# Side-chain swaps in a nanobody against a ferritin-like diiron protein

The target is a ferritin-like diiron domain-containing protein, or possibly one domain of it.

Target sequence: MKDLKGTKTEKNLMEAFAGESQARNKYTYFASKAKKEGYEQIASIFLETAENEKEHAKLHFKKLEGIGNTIDNLKAAAAGENFEWTEMYPRMAKDAREEGFEEIAKMFEGIAEIEKGHEARYQKLLKI

Starting nanobody, numbered sequentially along the chain: QVKLEESGGGLVQAGGSLRLSCAASERTLSYYNRAWFRQAPGAEREFVAVIRSNGGKAYYADSVKGRFTISRDNAKVTVYLQMNNLKREDTAVYFCAVSASSAIISGPEYFNYWGQGTQVTVSS

Computed backbone of the complex, before any changes:
Amino acid sequence: MKDLKGTKTEKNLMEAFAGESQARNKYTYFASKAKKEGYEQIASIFLETAENEKEHAKLHFKKLEGIGNTIDNLKAAAAGENFEWTEMYPRMAKDAREEGFEEIAKMFEGIAEIEKGHEARYQKLLKI
Amino acid sequence: QVKLEESGGGLVQAGGSLRLSCAASERTLSYYNRAWFRQAPGAEREFVAVIRSNGGKAYYADSVKGRFTISRDNAKVTVYLQMNNLKREDTAVYFCAVSASSAIISGPEYFNYWGQGTQVTVSS
Repeated sequence: MKDLKGTKTEKNLMEAFAGESQARNKYTYFASKAKKEGYEQIASIFLETAENEKEHAKLHFKKLEGIGNTIDNLKAAAAGENFEWTEMYPRMAKDAREEGFEEIAKMFEGIAEIEKGHEARYQKLLKI
Repeated sequence: QVKLEESGGGLVQAGGSLRLSCAASERTLSYYNRAWFRQAPGAEREFVAVIRSNGGKAYYADSVKGRFTISRDNAKVTVYLQMNNLKREDTAVYFCAVSASSAIISGPEYFNYWGQGTQVTVSS
């Protein structure tokens, strides 16, 4: 798709991808709650809707050429994990601690350690 | 620390050529999408070109298509911008940037690291 660059449509595709991805995740959490409360049919509806939102998100992501071959995707995954553990989560943890949210700061730091391990795993696969 | 260093800017006459380079300090940045942006005085930062981390496919702003070529040298963790047939309106500070996103996007808000910029001035 030529000429998406610099357009409102490019920005709208990113926004839609983010929104659909969030909705998909949120509905799986709602389904878990409904199931715990004994509302099995409602839980099933949440899961079905979550699957639809996943497919919608994929359509937008494909228009942005976000999915390549496996080697491409491993590189992209390694880059994403690297940014998250080296910059994003450390910055967020620092901000949270400075604002007095010690428990949240520790959560961000714990997640960063997990993402560090995820990057190492992807890097190892790229060396094969 | 992550560092992007641009070079190759300068003064050039209209119709001339320049080649910009952007070296990355960390090898993992070779997996990021690499891009060039520019900013003229009084203007907002403008997308110029992006090259994918995978396969080297490149995308260009309409204003530079056919005149500019982005390329990369993974061994040197360096991206280049070959600028041909330069015009007065190409005068700007040129920034390299990298994005950890697998999506190919041109919005500056999606780029994680930025260089300091190199001045390109195109004279009459």

All structures and outcomes here are computed predictions, untested by experiment.

## Ser53Thr + Gly55Asp + Ala100Thr

In the binder's CDR2, Ser53 grazes target Lys75 and Gly55 has no consistent partner, while Ala100 in CDR3 rests on target Ala79. The combination is predicted to be damaging, so the starting sequence remains the working design. The candidate cannot be placed reliably on the target. Threonine may crowd the helix at Ala79, but no single swap can be blamed.

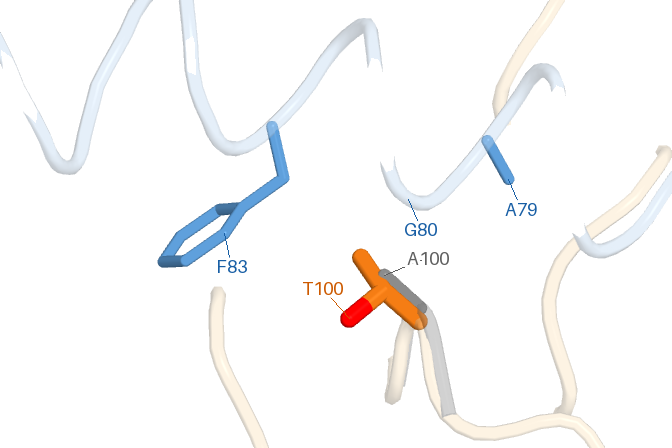
Ala100Thr near target Ala79, Gly80 and Phe83, with the old side chain gray, the new one orange and target residues blue. Throughout, dashed lines are the polar contacts of just the one model drawn; the text follows the consensus of the predictions, so the two can differ.

## Tyr31Leu

Tyr31 in CDR1 lies across target Lys75, Ala78, Gln123 and Leu126, hydrogen bonding to Gln123. With leucine, computed binding goes up, and this becomes the working design. Leu31 sits against target Lys75, Ala78 and Ala79, and binder Asn54 gains packing on Lys75. The Gln123 hydrogen bond appears dispensable, and a compact aliphatic side chain may settle better on this alanine-rich helix.

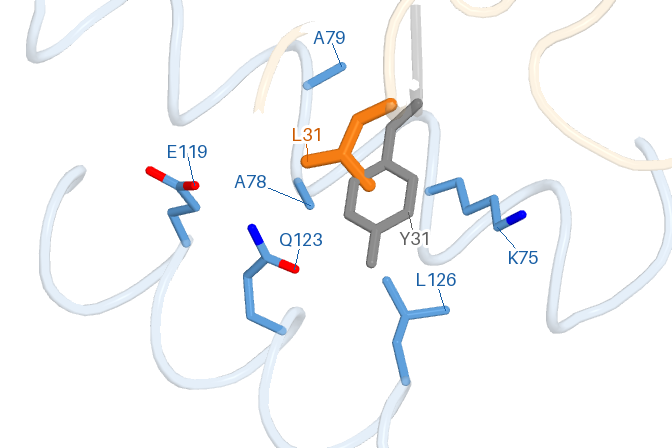
Tyr31Leu with target Lys75, Ala78, Ala79, Glu119, Gln123 and Leu126.

## Tyr32Trp + Ile105Gln + Asn112Asp

Binder Tyr32 contacts target Ala79 and Phe83, hydrogen bonding to Asn82 and the Phe83 backbone. In CDR3, Ile105 touches target Glu10 and Met14, and Asn112 touches Phe83. The result is a large predicted loss, with no dependable binding geometry. Losing the tyrosine hydroxyl could contribute, as could added polarity beside Met14 and Phe83.

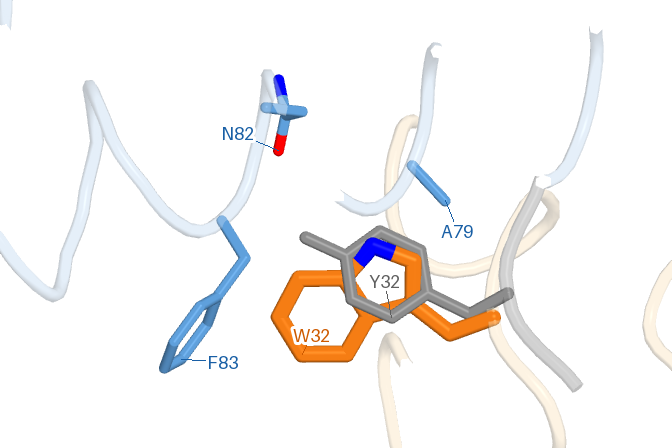
Tyr32Trp beside target Ala79, Asn82 and Phe83.

## Ala100Tyr + Ile104Val

Binder Ala100 faces target Ala79, while Ile104 leans on target Lys5 and makes backbone hydrogen bonds to Lys5 and Leu64. Computed binding goes down sharply, and the placement becomes uncertain. Valine can make the same backbone bonds, so the bulky tyrosine is the likelier culprit.

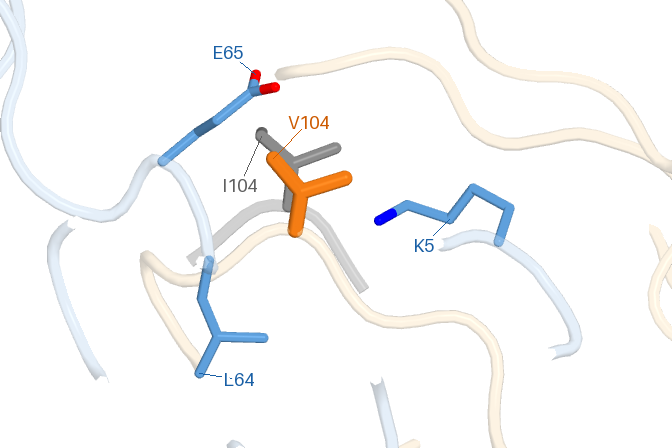
Ile104Val with target Lys5, Leu64 and Glu65.

## Ile104Ser

This swap replaces only the CDR3 isoleucine lying against target Lys5. It is predicted to be tolerated, with essentially no change, and the working design keeps isoleucine. Ser104 hydrogen bonds to Lys5 and retains the backbone bond to target Leu64, while binder Ser102 and Ala103 pick up target Phe61 and Met14, respectively. The main chain seems to do much of the work here.

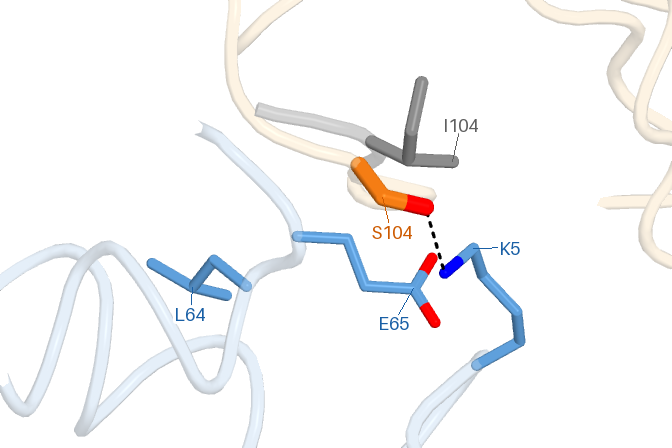
Ile104Ser with target Lys5, Leu64 and Glu65.

## Tyr59Leu + Ser106Val + Asn112Pro

Binder Tyr59 lies against target Lys5 and Glu65, hydrogen bonding to the latter. Binder Ser106 touches Lys5 and bonds to target Glu10 and the Gly6 backbone, while Asn112 meets target Phe83. Together the swaps are predicted to be severely damaging. No clear complex emerges, plausibly because two bonding hydroxyls disappear and proline constrains CDR3.

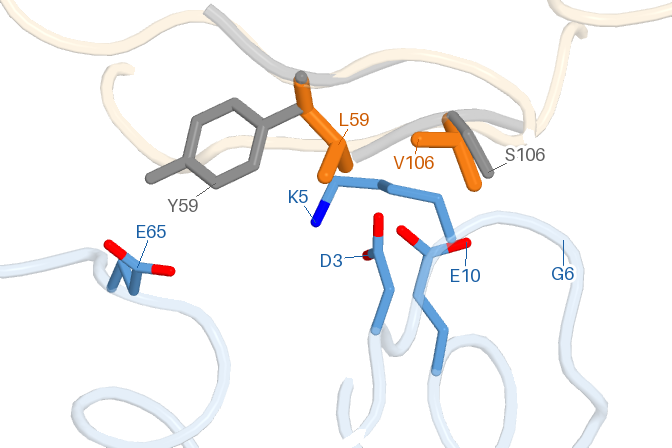
Ser106Val and Tyr59Leu, overlaid on the earlier design's pose, near target Lys5, Gly6, Glu10 and Glu65.

## Asn54Glu + Ala100Tyr

Asn54 in CDR2 hydrogen bonds to target Asp72 and Lys75, and Ala100 sits on target Ala79. A large predicted loss follows, without a trustworthy pose. Glutamate may repel Asp72, and a second poor candidate carrying Tyr100 suggests limited room there.

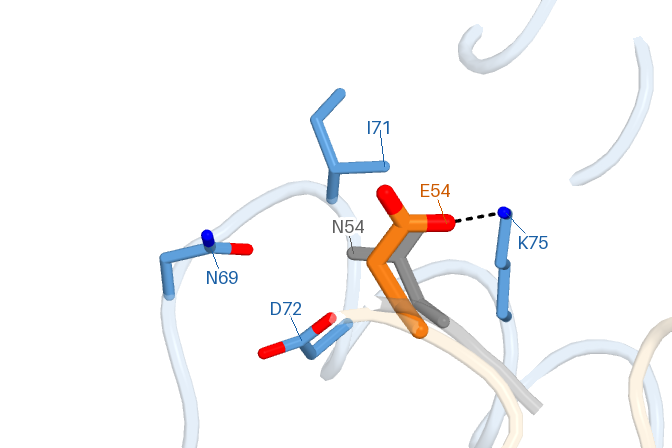
Asn54Glu among target Asn69, Ile71, Asp72 and Lys75.

## Tyr32Ala + Arg52Gly + Ile105Arg

Binder Tyr32 engages target Ala79, Asn82 and Phe83, Arg52 bonds to the backbone of target Glu65, and Ile105 covers target Glu10 and Met14. Computed binding falls steeply, leaving the orientation unresolved. The likely costs are two interface side chains stripped away and a charge placed against methionine, despite the nearby glutamate.

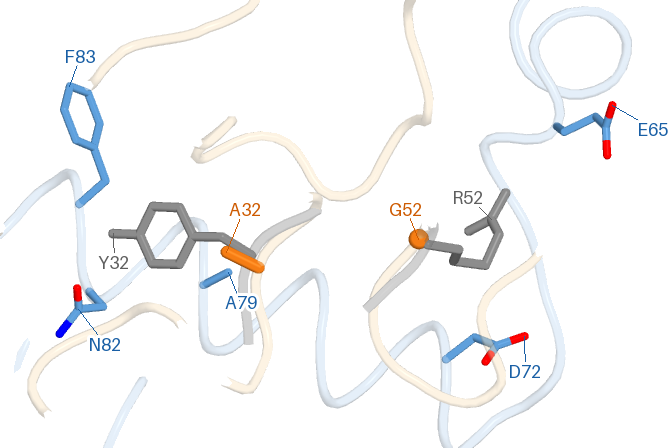
Tyr32Ala and Arg52Gly, overlaid on the earlier design's pose, with target Glu65, Asp72, Ala79, Asn82 and Phe83.

## Lys57Tyr + Ser106Thr + Gly107Arg

Binder Lys57 forms a salt bridge with target Glu65. In CDR3, Ser106 bonds to target Gly6 and Glu10, and Gly107 just brushes Glu10. This candidate shows a heavy predicted loss and no settled pose. Threonine keeps a hydroxyl, so crowding near Glu10 or removal of the salt bridge may be responsible.

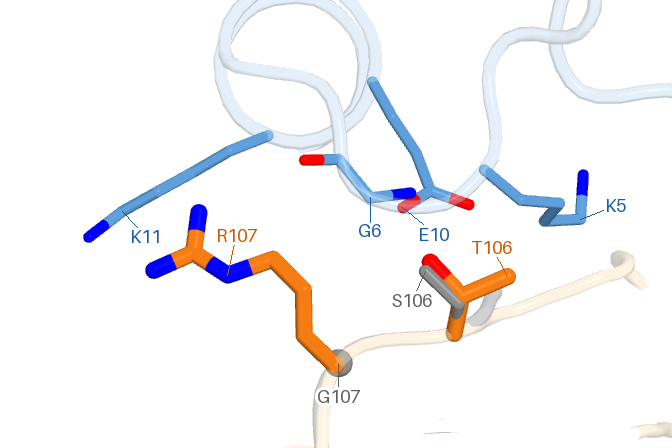
Ser106Thr and Gly107Arg, overlaid on the earlier design's pose, near target Lys5, Gly6, Glu10 and Lys11.

## Ser102Tyr + Tyr113Asn

Binder Ser102 only skims target Phe61, Glu65, Gly66 and Ala76, whereas Tyr113 rests on target Phe83 and Glu87. The pair is predicted to be damaging. The new contacts are uncertain, but the swaps may add a ring where space is short while removing a useful one.

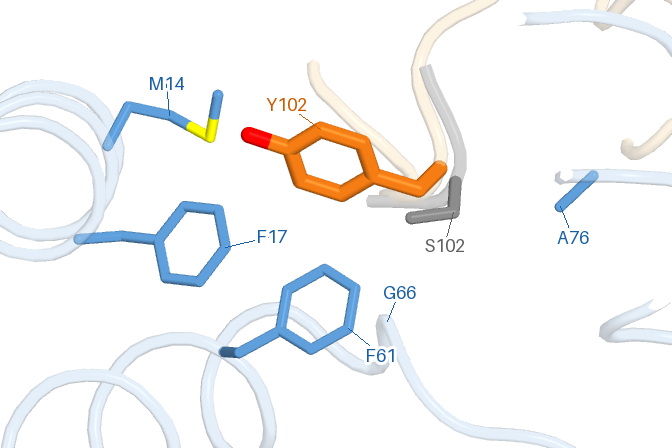
Ser102Tyr with target Met14, Phe17, Phe61, Gly66 and Ala76.

## Ser106Asn

Here the only change is to the binder serine that bridges target Glu10 and the Gly6 backbone. Computed binding goes down a long way, and the nanobody has no convincing placement. Polarity alone is apparently insufficient: those hydrogen bonds probably depend on serine's short reach.

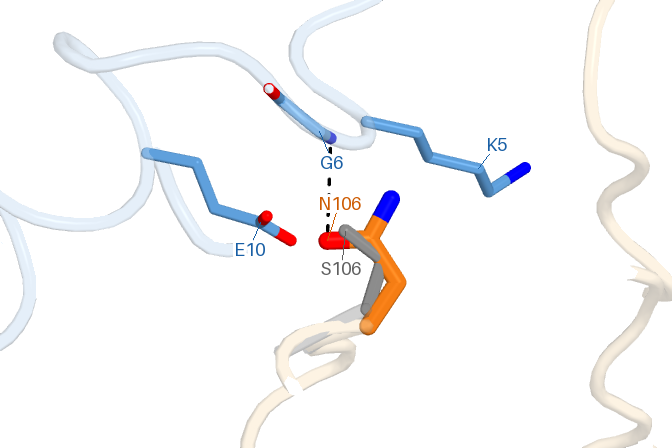
Ser106Asn beside target Lys5, Gly6 and Glu10.

## Leu31Gly + Arg52Phe + Tyr113Asn

Binder Leu31 covers target Lys75, Ala78 and Ala79, Arg52 bonds to the target's Glu65 backbone, and Tyr113 contacts target Phe83 and Glu87. The set is predicted to be highly damaging and gives no reliable structure. All three CDRs probably lose contacts, though their shares cannot be separated.

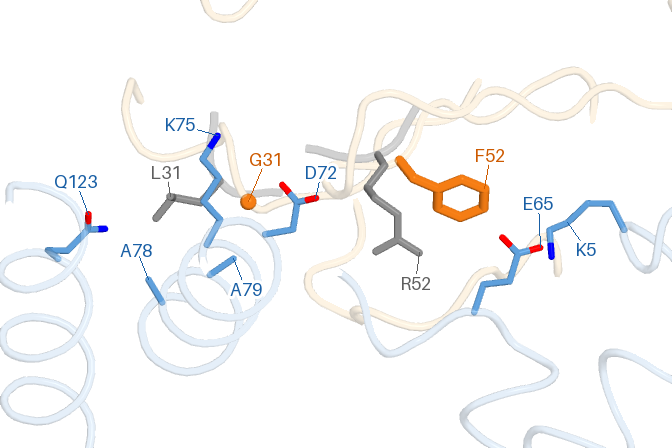
Leu31Gly and Arg52Phe with target residues including Glu65, Asp72, Lys75, Ala78 and Ala79.

## Ser102Ala + Ile104Leu + Ile105Leu

Within CDR3, Ser102 sits loosely near target Phe61, Ile104 lies on target Lys5, and Ile105 meets target Glu10 and Met14. The combination is predicted to be advantageous, and all three swaps enter the working design.

Ala102 now packs against Phe61, Leu104 keeps both backbone hydrogen bonds, and Leu105 adds target Leu64 to its contacts. Binder Ala100 also reaches target Phe83. A better fit to the nonpolar Met14, Phe61 and Leu64 patch is a reasonable explanation, with the credit belonging to the set.

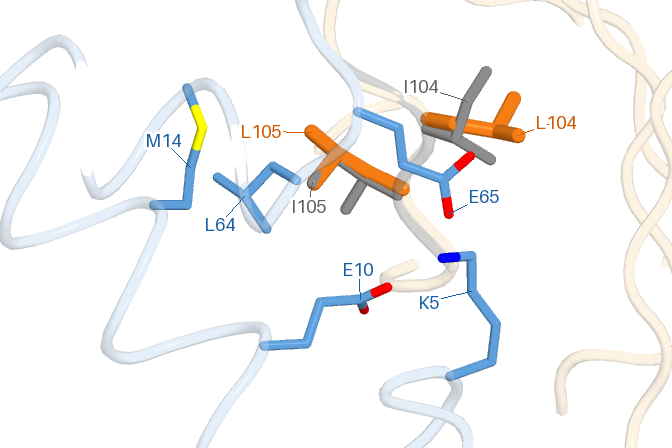
Ile104Leu and Ile105Leu with target Lys5, Glu10, Met14, Leu64 and Glu65.

## Leu31Tyr + Tyr32Gln + Ala100Glu

These binder residues share one target helix: Leu31 touches Lys75, Ala78 and Ala79, while Tyr32 and Ala100 both touch Ala79 and Phe83. Computed binding goes down.

Tyr31 regains target Gln123 and Leu126, but Gln32 holds only Ala79, without tyrosine's hydrogen bonds. Glu100 puts a charge against Phe83, and binder Ala102 leaves target Phe61. The weakened hold around Phe83 may explain the loss, along with undoing the favorable leucine swap.

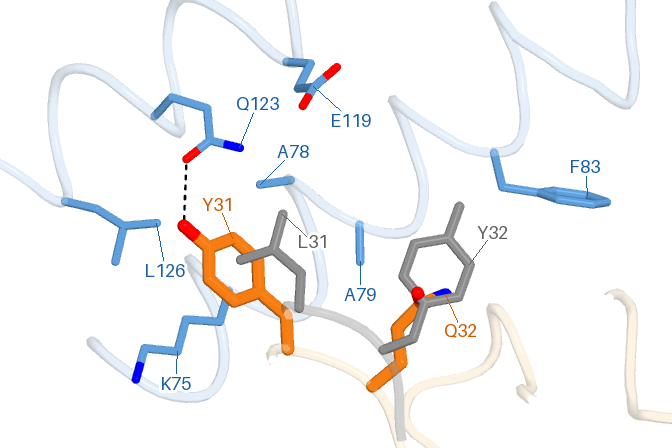
Leu31Tyr and Tyr32Gln near target Lys75, Ala78, Ala79, Phe83, Gln123 and Leu126.

## Asn54Thr + Gly56Ser

In the working design's CDR2, Asn54 hydrogen bonds to target Asp72, and Gly56 makes no lasting contact. The pair brings a predicted gain and is carried forward.

Thr54 keeps that bond and packs against target Ile71, Asp72 and Lys75, while Ser56 hardly reaches Asp72. Binder Arg52 gains a salt bridge to target Glu65 and contact with Asp72, and binder Leu31 reaches target Gln123. Threonine's hydroxyl and methyl may suit this mixed surface, although serine could also help by shaping the loop.

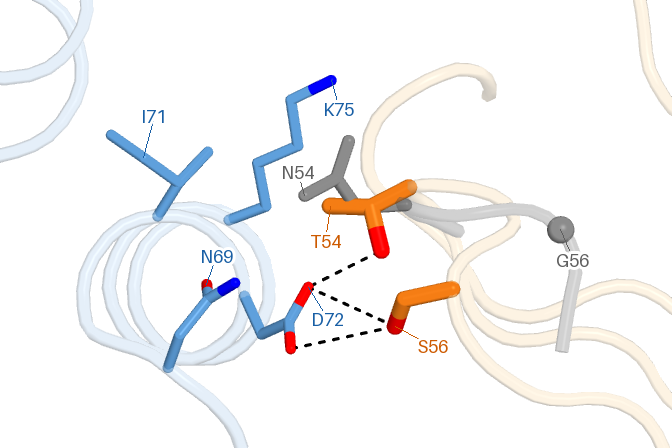
Asn54Thr and Gly56Ser with target Asn69, Ile71, Asp72 and Lys75.

## Tyr32Lys + Ala100Leu + Ala102Trp

Binder Tyr32 bonds to target Asn82 and the Phe83 backbone, while Ala100 and Ala102 abut target Phe83 and Phe61, respectively. The predicted loss is large, and no pose is well supported. Both alanines probably occupy tight spaces, and lysine cannot reproduce tyrosine's flat ring.

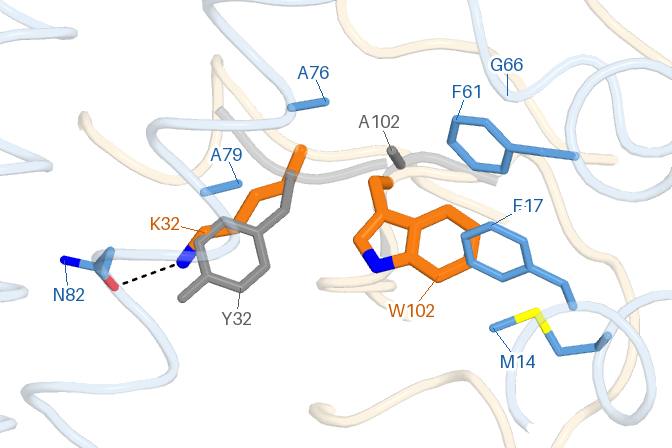
Ala102Trp and Tyr32Lys with target residues including Met14, Phe17, Phe61, Ala79 and Asn82.

## Ser106Tyr + Asn112Glu

Binder Ser106 links target Gly6 and Glu10, and Asn112 lies on target Phe83. These swaps are predicted to be strongly damaging.

Tyr106 reaches target Asp3 and Leu4 but lacks serine's side-chain bonds to Gly6 and Glu10, while Glu112 stays on Phe83. Target Lys5 loses its packing with binder Tyr59 and its bond to Leu104, and binder Asp62 comes close to the like-charged Asp3. The ring seems to disturb the fit around the target's N-terminal loop.

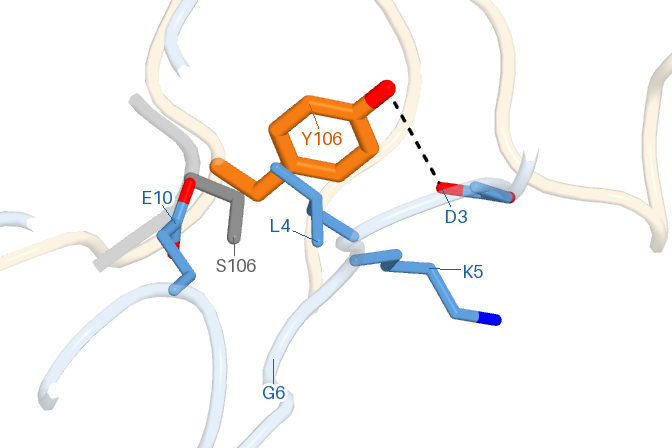
Ser106Tyr with target Asp3, Leu4, Lys5, Gly6 and Glu10.

## Leu104Phe + Leu105Phe

Binder Leu104 touches target Glu65 and bonds through its backbone to Lys5 and Leu64, while Leu105 contacts target Glu10, Met14 and Leu64. Computed binding drops sharply.

Phe104 keeps the backbone bonds and lies on Lys5, but Phe105 loses Glu10. Binder Arg52 also loses its Glu65 salt bridge, and Ala102 parts from target Phe61. The rings may be wedging neighboring contacts apart.

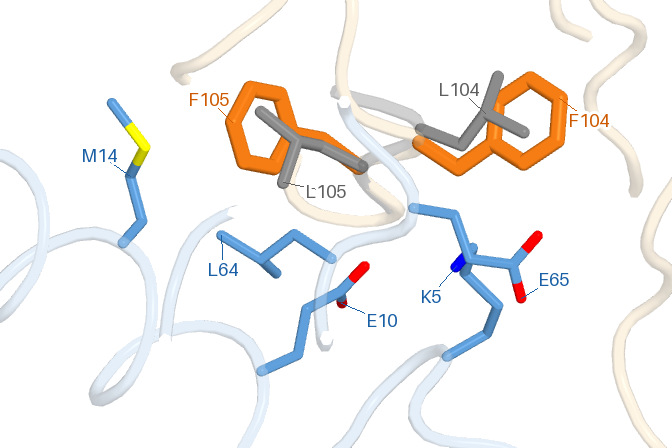
Leu104Phe and Leu105Phe with target Lys5, Glu10, Met14, Leu64 and Glu65.

## The final design and what the target wants

The best design carries Tyr31Leu + Asn54Thr + Gly56Ser + Ser102Ala + Ile104Leu + Ile105Leu. It shows a large predicted gain over the start, with moderate confidence in the modelled interface.

Final sequence: QVKLEESGGGLVQAGGSLRLSCAASERTLSLYNRAWFRQAPGAEREFVAVIRSTGSKAYYADSVKGRFTISRDNAKVTVYLQMNNLKREDTAVYFCAVSASAALLSGPEYFNYWGQGTQVTVSS

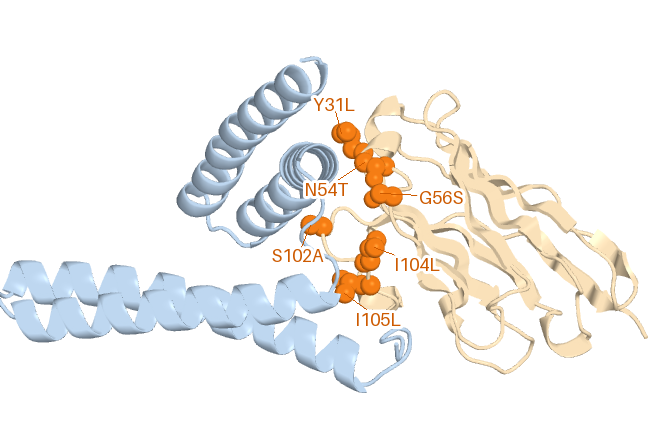
The final complex, with the target pale blue, the binder pale orange and side chains that differ from the start as orange spheres.

Along the target helix from Ile71 to Phe83, the predictions favor leucine at binder position 31, a hydrogen-bonding tyrosine at 32, a small alanine at 100, and threonine at 54 paired with serine at 56. Binder Asn112 and Tyr113 add packing on target Phe83, while Arg52 and Tyr59 supply polar partners for target Glu65.

Against target Met14, Phe61 and Leu64, they favor modest nonpolar side chains: alanine at binder position 102 and leucine at 105. Position 104 bonds through its backbone and accepts isoleucine, leucine or serine. Position 106 is best left as serine, bridging target Gly6 and Glu10.

The predictions argue against bulk at binder positions 100, 102 and 106, paired aromatics at 104 and 105, and removing Tyr32 or Arg52. Of these warnings, only the one at 106 is backed by an isolated swap; the others are inferred from combinations.